The nanobody covered a largely helical surface of a peptidoglycan binding domain-containing protein from Enterobacteriaceae, where a patch of leucines and isoleucines lay alongside charged side chains. Every structure and every effect on binding described here came from computation rather than experiment.

Target sequence: AVAAKMLQRWLNVFNQKGMLYPDMDTDGCIGPRTINALRVFLEKRGKDGELVMLTALNCTQGERYLALAEKREANESFVYGWVKERVGV

Starting binder: QVQLQESGGGLVQPGSSLRLSCAASGFTFDDGSMHWVRQAPGKGPEWVSSINGDGNTINYATSVKGRFSISRDNPSKTLYLQMNSLRPEDSAVYYCARGILFFPDSGFIIILYRGQGTQVTVSS

Numbering ran sequentially along each chain, without an antibody scheme, and all edits were to the binder. At the start, its CDR3 loop made most of the contacts. Leu101 packed against target Leu7, Met53 and Leu57, while Phe103, Phe108, Ile110 and Leu112 covered neighbouring surface, and Asp105 paired with target Arg86. Target Glu50 accepted hydrogen bonds from the binder's His35 and the backbone of Gly99 and Ile100. This design was the first lead.

Trial 1 changed aspartate 105 to threonine and phenylalanine 108 to methionine. By the model's reckoning, the variant bound more weakly than the current lead. Asp105 had formed a salt bridge with target Arg86 and hydrogen bonds with Gln61 and Trp82, while Phe108 had covered target Ala3, Ala4, Leu7 and Ile30. The variant could not be placed reliably, but losing either the charge or the ring may have hurt.

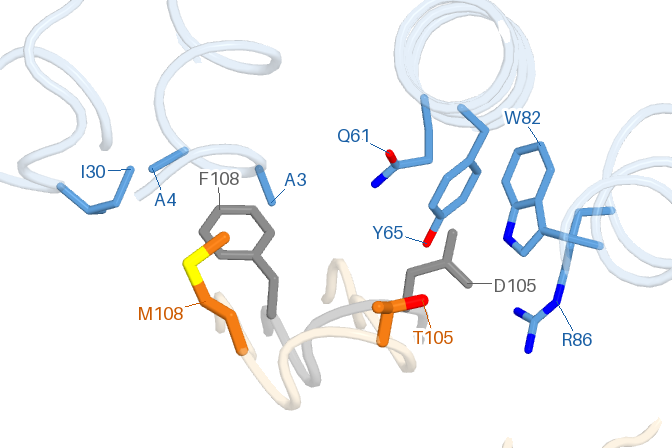
Aspartate 105 to threonine and phenylalanine 108 to methionine, with old side chains gray, new ones orange, and target residues, including Ala3, Gln61, Trp82 and Arg86, blue. Each close-up shows one of several predicted models, with close polar atoms joined by dashes; the discussion ignores those that don't recur across predictions.

Under trial 2, histidine 35 to aspartate and leucine 101 to isoleucine, the interface was predicted to weaken. No dependable structure emerged. His35, in CDR1, had hydrogen-bonded to target Glu50, which an aspartate would probably repel. Isoleucine branches closer to the backbone than leucine and may have fitted differently against target Leu7, Met53 and Leu57.

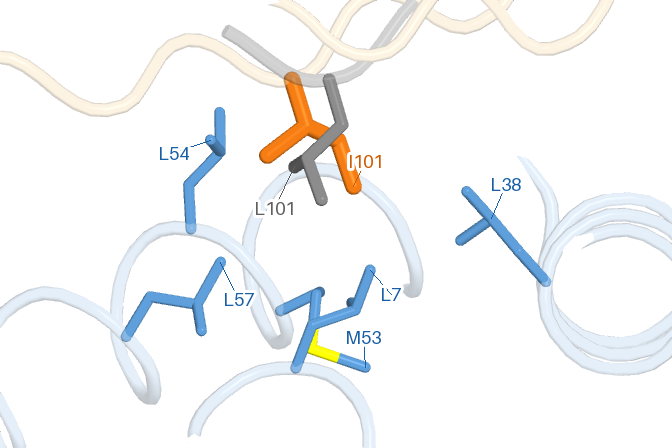
Leucine 101 to isoleucine, beside target Leu7, Met53 and Leu57.

Trial 3, aspartate 105 to valine with leucine 112 to tryptophan, was computed to be a probably worse binder. Its position on the target was uncertain. Valine could not reproduce the salt bridge to target Arg86, and tryptophan may have been too bulky where Leu112 had rested on target Arg39.

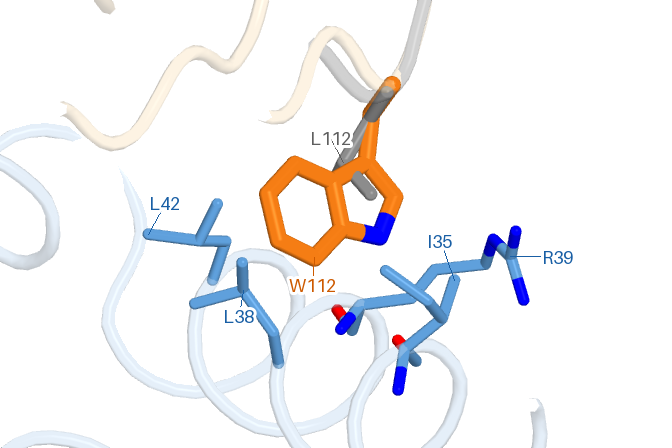
Leucine 112 to tryptophan, laid onto the earlier pose near target Ile35, Leu38, Arg39 and Leu42.

Trial 4 combined aspartate 31 to glutamate with phenylalanine 108 to methionine, and was expected to come out behind the current lead if tested. Asp31, in CDR1, had only grazed target Gly46 and Lys47, whereas Phe108 had covered a nonpolar patch. Losing the ring was a plausible cause, although that edit was never tried alone and the new contacts were unresolved.

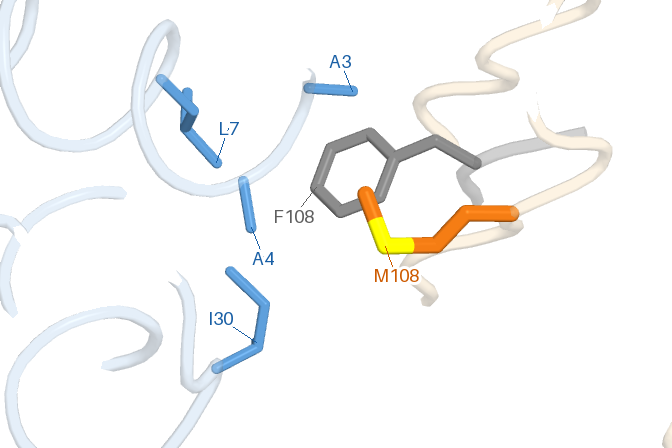
Phenylalanine 108 to methionine, beside target Ala3, Ala4, Leu7 and Ile30.

After trial 5, serine 106 to proline and isoleucine 110 to valine, predicted binding improved greatly. Ser106 had brushed target Ala3, and Pro106 made no lasting contact. Val110 kept target Leu38 but let go of Ile35. Elsewhere, binder Asp31 settled against target Gly46, and binder Ser33 took over the hydrogen bonding to target Glu50 from His35, Gly99 and Ile100. Proline may have stiffened CDR3, or the smaller valine may have let it reseat. Both edits were carried forward in the new lead.

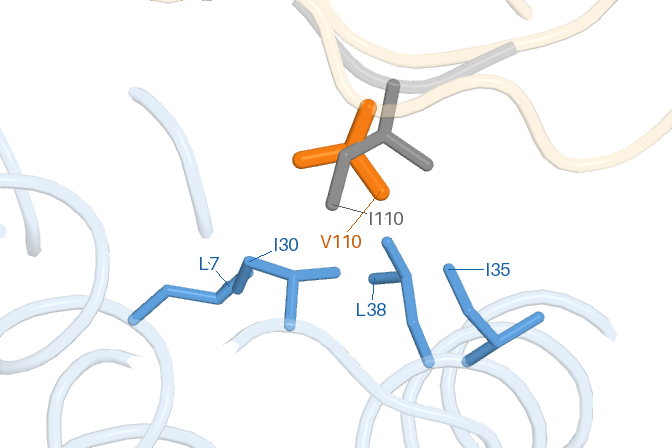
Isoleucine 110 to valine, beside target Leu7, Ile30, Ile35 and Leu38.

In trial 6, aspartate 31 to serine and glycine 99 to valine rendered the modelled binder far less sticky. Asp31 had lain against target Gly46 and Lys47, and Gly99 had just reached target Glu50. The variant had no trustworthy placement, but a branched side chain at the base of CDR3 may have crowded the site or distorted the loop.

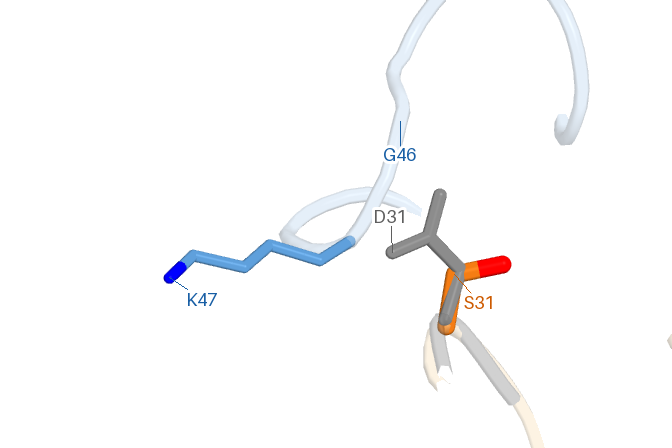
Aspartate 31 to serine, laid onto the earlier pose near target Gly46 and Lys47.

Trial 7 changed aspartate 31 to asparagine and valine 110 to leucine, giving a weaker binder by the model's reckoning. Asn31 retained target Lys47 but lost Gly46, and it lacked a charge to complement the lysine. Leu110 reached target Ile30 and Ile35 as well as Leu38, so wider packing did not guarantee a better result.

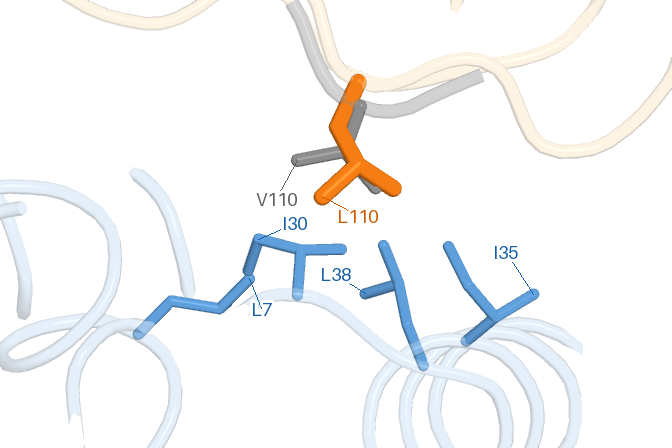
Valine 110 to leucine, beside target Ile30, Ile35 and Leu38.

With isoleucine 100 to methionine and phenylalanine 103 to tyrosine, in trial 8, the computed interface became weaker. Met100 added target Leu38, Leu42 and Met53 to the earlier Glu50 and Leu54. Tyr103 kept target Ala3 but lost Gln61. Binder Val110 and Tyr113 also gained contacts, so the structure offered no clear explanation for the decline.

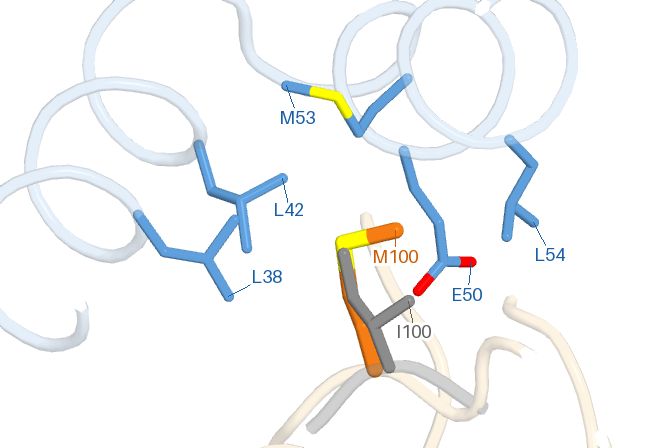
Isoleucine 100 to methionine, among target Leu38, Leu42, Glu50, Met53 and Leu54.

Trial 9, aspartate 31 to serine with tyrosine 113 to glutamine, was modelled as probably a worse binder. Ser31 held target Lys47 but not Gly46. Gln113 scarcely met target Arg39, on which the tyrosine had rested, and binder Leu112 lost its backbone hydrogen bond to that arginine. The ring may have helped to hold this end of CDR3 in place.

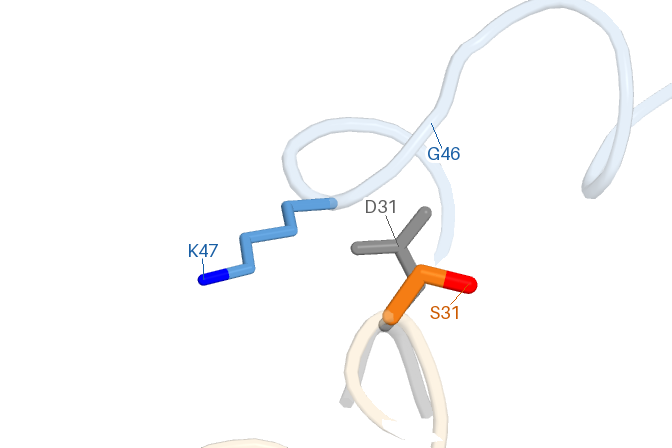
Aspartate 31 to serine, beside target Gly46 and Lys47.

Trial 10 introduced serine 33 to asparagine and glycine 99 to phenylalanine, and was expected to fall far behind the current lead. Ser33 had bonded to target Glu50 through both backbone and side chain, with Gly99 close by. Although the new contacts could not be established, the result fitted the idea that position 99 had little room.

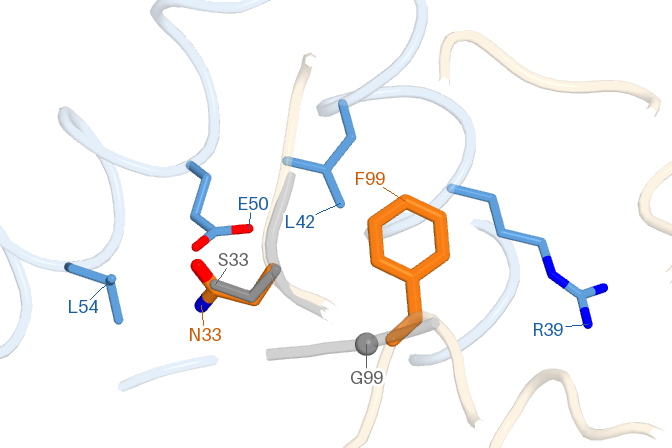
Serine 33 to asparagine and glycine 99 to phenylalanine, laid onto the earlier pose near target Leu42, Glu50 and Leu54.

After trial 11, isoleucine 58 to lysine and isoleucine 100 to leucine, predicted binding was about unchanged. Binder position 58, in CDR2, had no stable target contact with either side chain. Leu100 added target Leu38 to Glu50 and Leu54, while binder Phe102 lost its packing on Leu54, perhaps an even trade. The current lead stayed as it was.

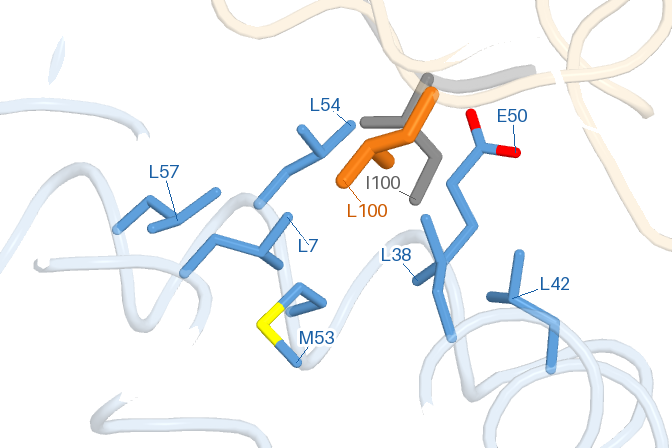
Isoleucine 100 to leucine, among target Leu38, Glu50 and Leu54.

In trial 12, serine 33 to aspartate and phenylalanine 108 to tyrosine made the binder far less sticky in the model. No reliable arrangement was found. Aspartate probably set a negative charge against target Glu50, the serine's former partner, and tyrosine added a polar hydroxyl to a ring that had packed against target Ala3.

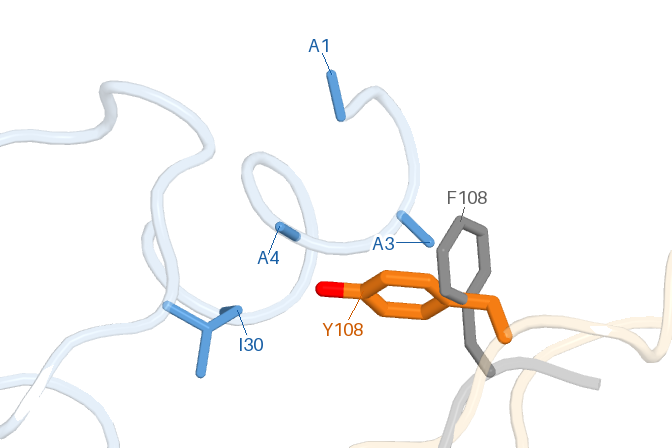
Phenylalanine 108 to tyrosine, beside target Ala3, Ala4 and Ile30.

Trial 13 changed glycine 32 to arginine and leucine 112 to tyrosine, and the model reckoned it a much weaker binder. Gly32 had skimmed target Glu50, whereas Arg32 skimmed Glu43. Tyr112 kept target Leu38 and Arg39 but exchanged Ile35 for Leu42. The binder shifted, and its Arg98 gained a salt bridge to target Glu43. That gain and new packing by Leu101 apparently could not offset losing the Asp31 contacts and the Ser33 backbone bond.

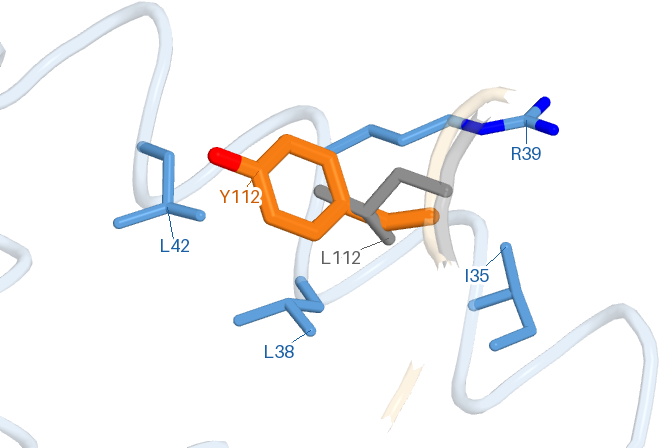
Leucine 112 to tyrosine, beside target Ile35, Leu38, Arg39 and Leu42.

Under trial 14, aspartate 31 to glutamine and glycine 32 to lysine, the interface was predicted to become weaker. Neither new residue held a steady contact where the originals had met target Gly46, Lys47 and, faintly, Glu50. Binder Phe102 gained target Met53, but Ser33 again lost its backbone bond to Glu50, suggesting that longer side chains unsettled CDR1.

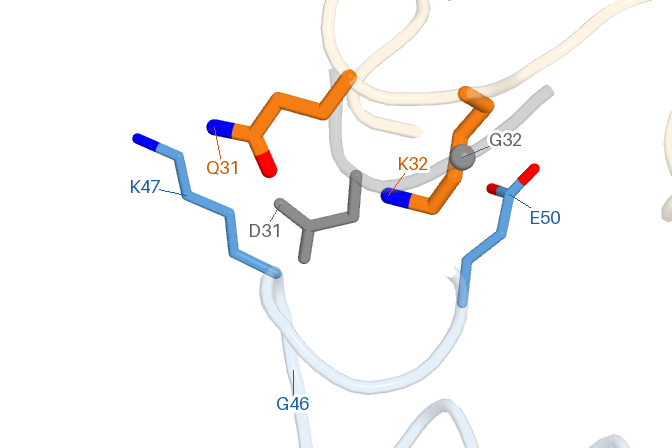
Aspartate 31 to glutamine and glycine 32 to lysine, near target Gly46, Lys47 and Glu50.

Trial 15, valine 110 to isoleucine with leucine 112 to glutamate, was computed to be a far worse binder. Ile110 added target Leu7 and Ile30. Glu112 formed a salt bridge with target Arg39 but gave up the backbone bond to it and the packing on Ile35 and Leu38. The binder moved, losing its Asp31 contacts and Ser33 backbone bond. A charge pair seemed a poor replacement for the leucine's nonpolar fit.

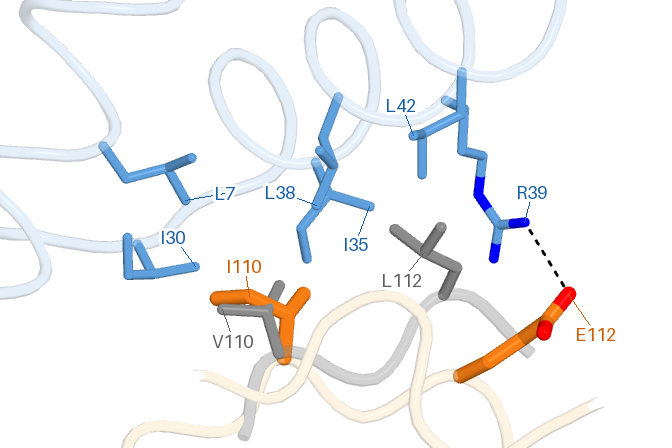
Valine 110 to isoleucine and leucine 112 to glutamate, beside target Ile30, Ile35, Leu38 and Arg39.

Trial 16 combined isoleucine 100 to leucine with phenylalanine 103 to glutamine, and was expected to come out ahead of the current lead. Leu100 again added target Leu38. Position 103 traded packing on target Ala3 and Gln61 for a backbone hydrogen bond with Arg86. Binder Val110 reached target Ile30, and binder Tyr113 gained hydrogen bonds to target Arg39 and Glu43. The level result in trial 11 hinted that glutamine mattered, perhaps by suiting this polar edge, but neither edit was isolated. Both were carried forward.

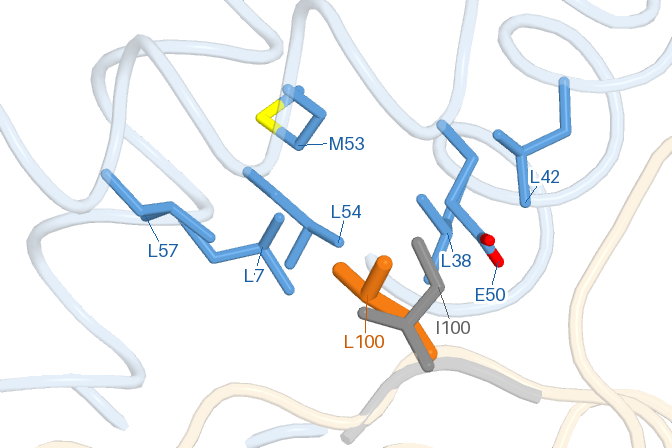
Isoleucine 100 to leucine, among target Leu38, Leu42, Glu50 and Leu54.

After trial 17, serine 33 to asparagine and leucine 101 to phenylalanine, predicted binding was reduced. Asn33 preserved the hydrogen bonds to target Glu50 and also packed against it. Phe101, like the leucine, only brushed target Leu54, and binder Leu100 gained target Leu7. These contacts did not account for the loss.

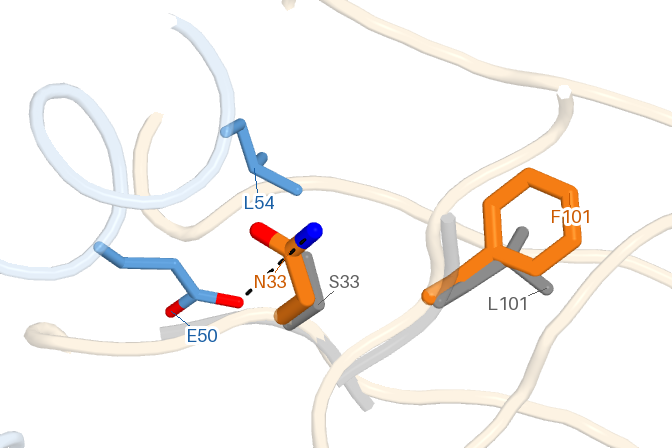
Serine 33 to asparagine and leucine 101 to phenylalanine, beside target Glu50 and Leu54.

In trial 18, phenylalanine 102 to asparagine and tyrosine 113 to isoleucine left the modelled binder far less sticky. Phe102 had covered target Ala3, Leu54, Leu57 and Asn58, and Tyr113 had bonded to target Arg39 and Glu43. The variant's placement was unclear, but asparagine probably could not cover that mostly nonpolar patch, and isoleucine lacked a hydrogen-bonding side chain.

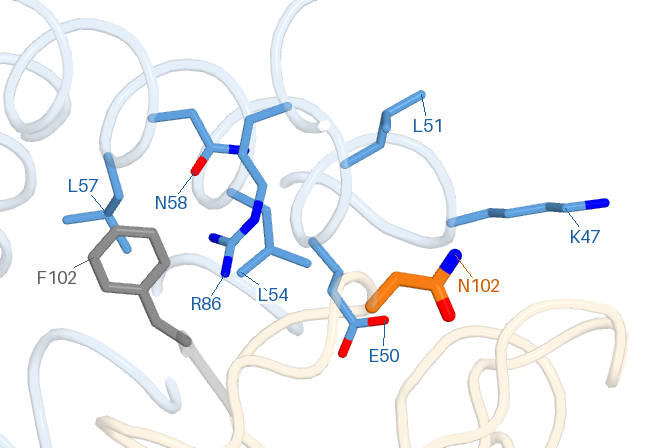
Phenylalanine 102 to asparagine, laid onto the earlier pose near target Leu54, Leu57 and Asn58.

Trial 19 changed aspartate 31 to glutamate and phenylalanine 102 to lysine, producing a much weaker binder by the model's reckoning. No dependable structure resulted. Lysine would have brought a charge to target Leu54 and Leu57 in place of the ring, and the longer glutamate may have fitted less well at target Gly46 and Lys47.

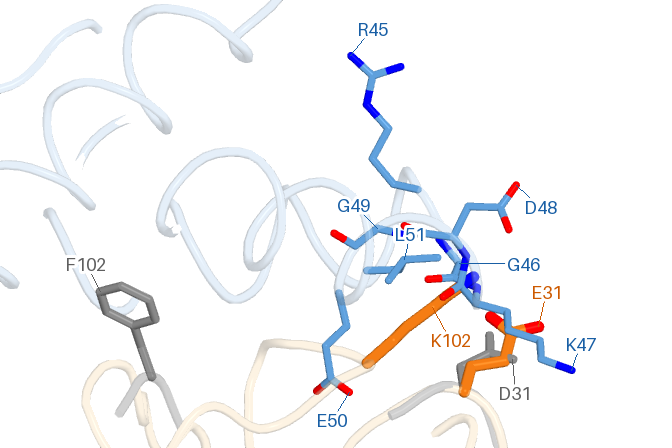
Aspartate 31 to glutamate and phenylalanine 102 to lysine, laid onto the earlier pose near target Gly46, Lys47 and Glu50.

The best design overall came from trial 16 and carried isoleucine 100 to leucine, phenylalanine 103 to glutamine, serine 106 to proline and isoleucine 110 to valine. It was predicted to bind far better than the start, with a confidently modelled interface.

Final binder: QVQLQESGGGLVQPGSSLRLSCAASGFTFDDGSMHWVRQAPGKGPEWVSSINGDGNTINYATSVKGRFSISRDNPSKTLYLQMNSLRPEDSAVYYCARGLLFQPDPGFIVILYRGQGTQVTVSS

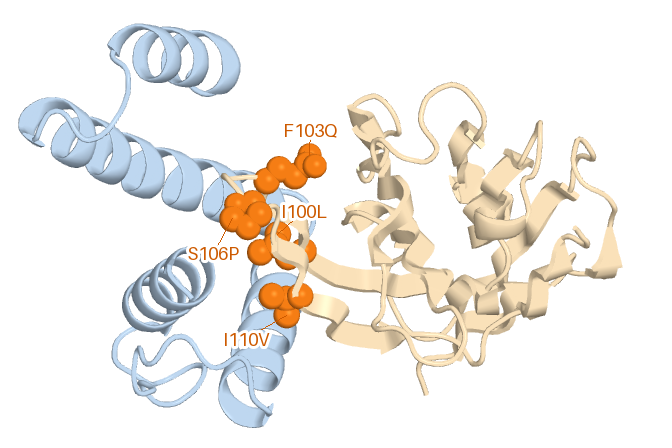
The whole final complex, with the target pale blue, the binder pale orange and side chains that differ from the start as orange spheres.

The predictions favored a binder that laid nonpolar CDR3 side chains across the target's helices: Leu100 on target Leu38 and Leu54, Phe102 on Leu54 and Leu57, Phe108 on Ala3, Leu7 and Ile30, a compact Val110 on Ile30 and Leu38, and Leu112 on Leu38 and Arg39. Proline at binder position 106 may have supported that loop shape. Around this core they favored polar binder residues, with Asp31 against target Gly46 and Lys47, a small, neutral Ser33 bonded to Glu50, Gln103 in a backbone bond with Arg86, and Tyr113 bonded to Arg39 and Glu43.

Because edits came in pairs, warnings about single positions remained inferences. The predictions went against variants with acidic residues at binder positions 33 or 35, bulk in place of Gly32 or Gly99, any tested replacement for Asp31, or polar residues in place of Phe102 or Leu112. Extra contacts, even new salt bridges, brought no predicted benefit when CDR1 lost its hold on target Gly46, Lys47 and Glu50.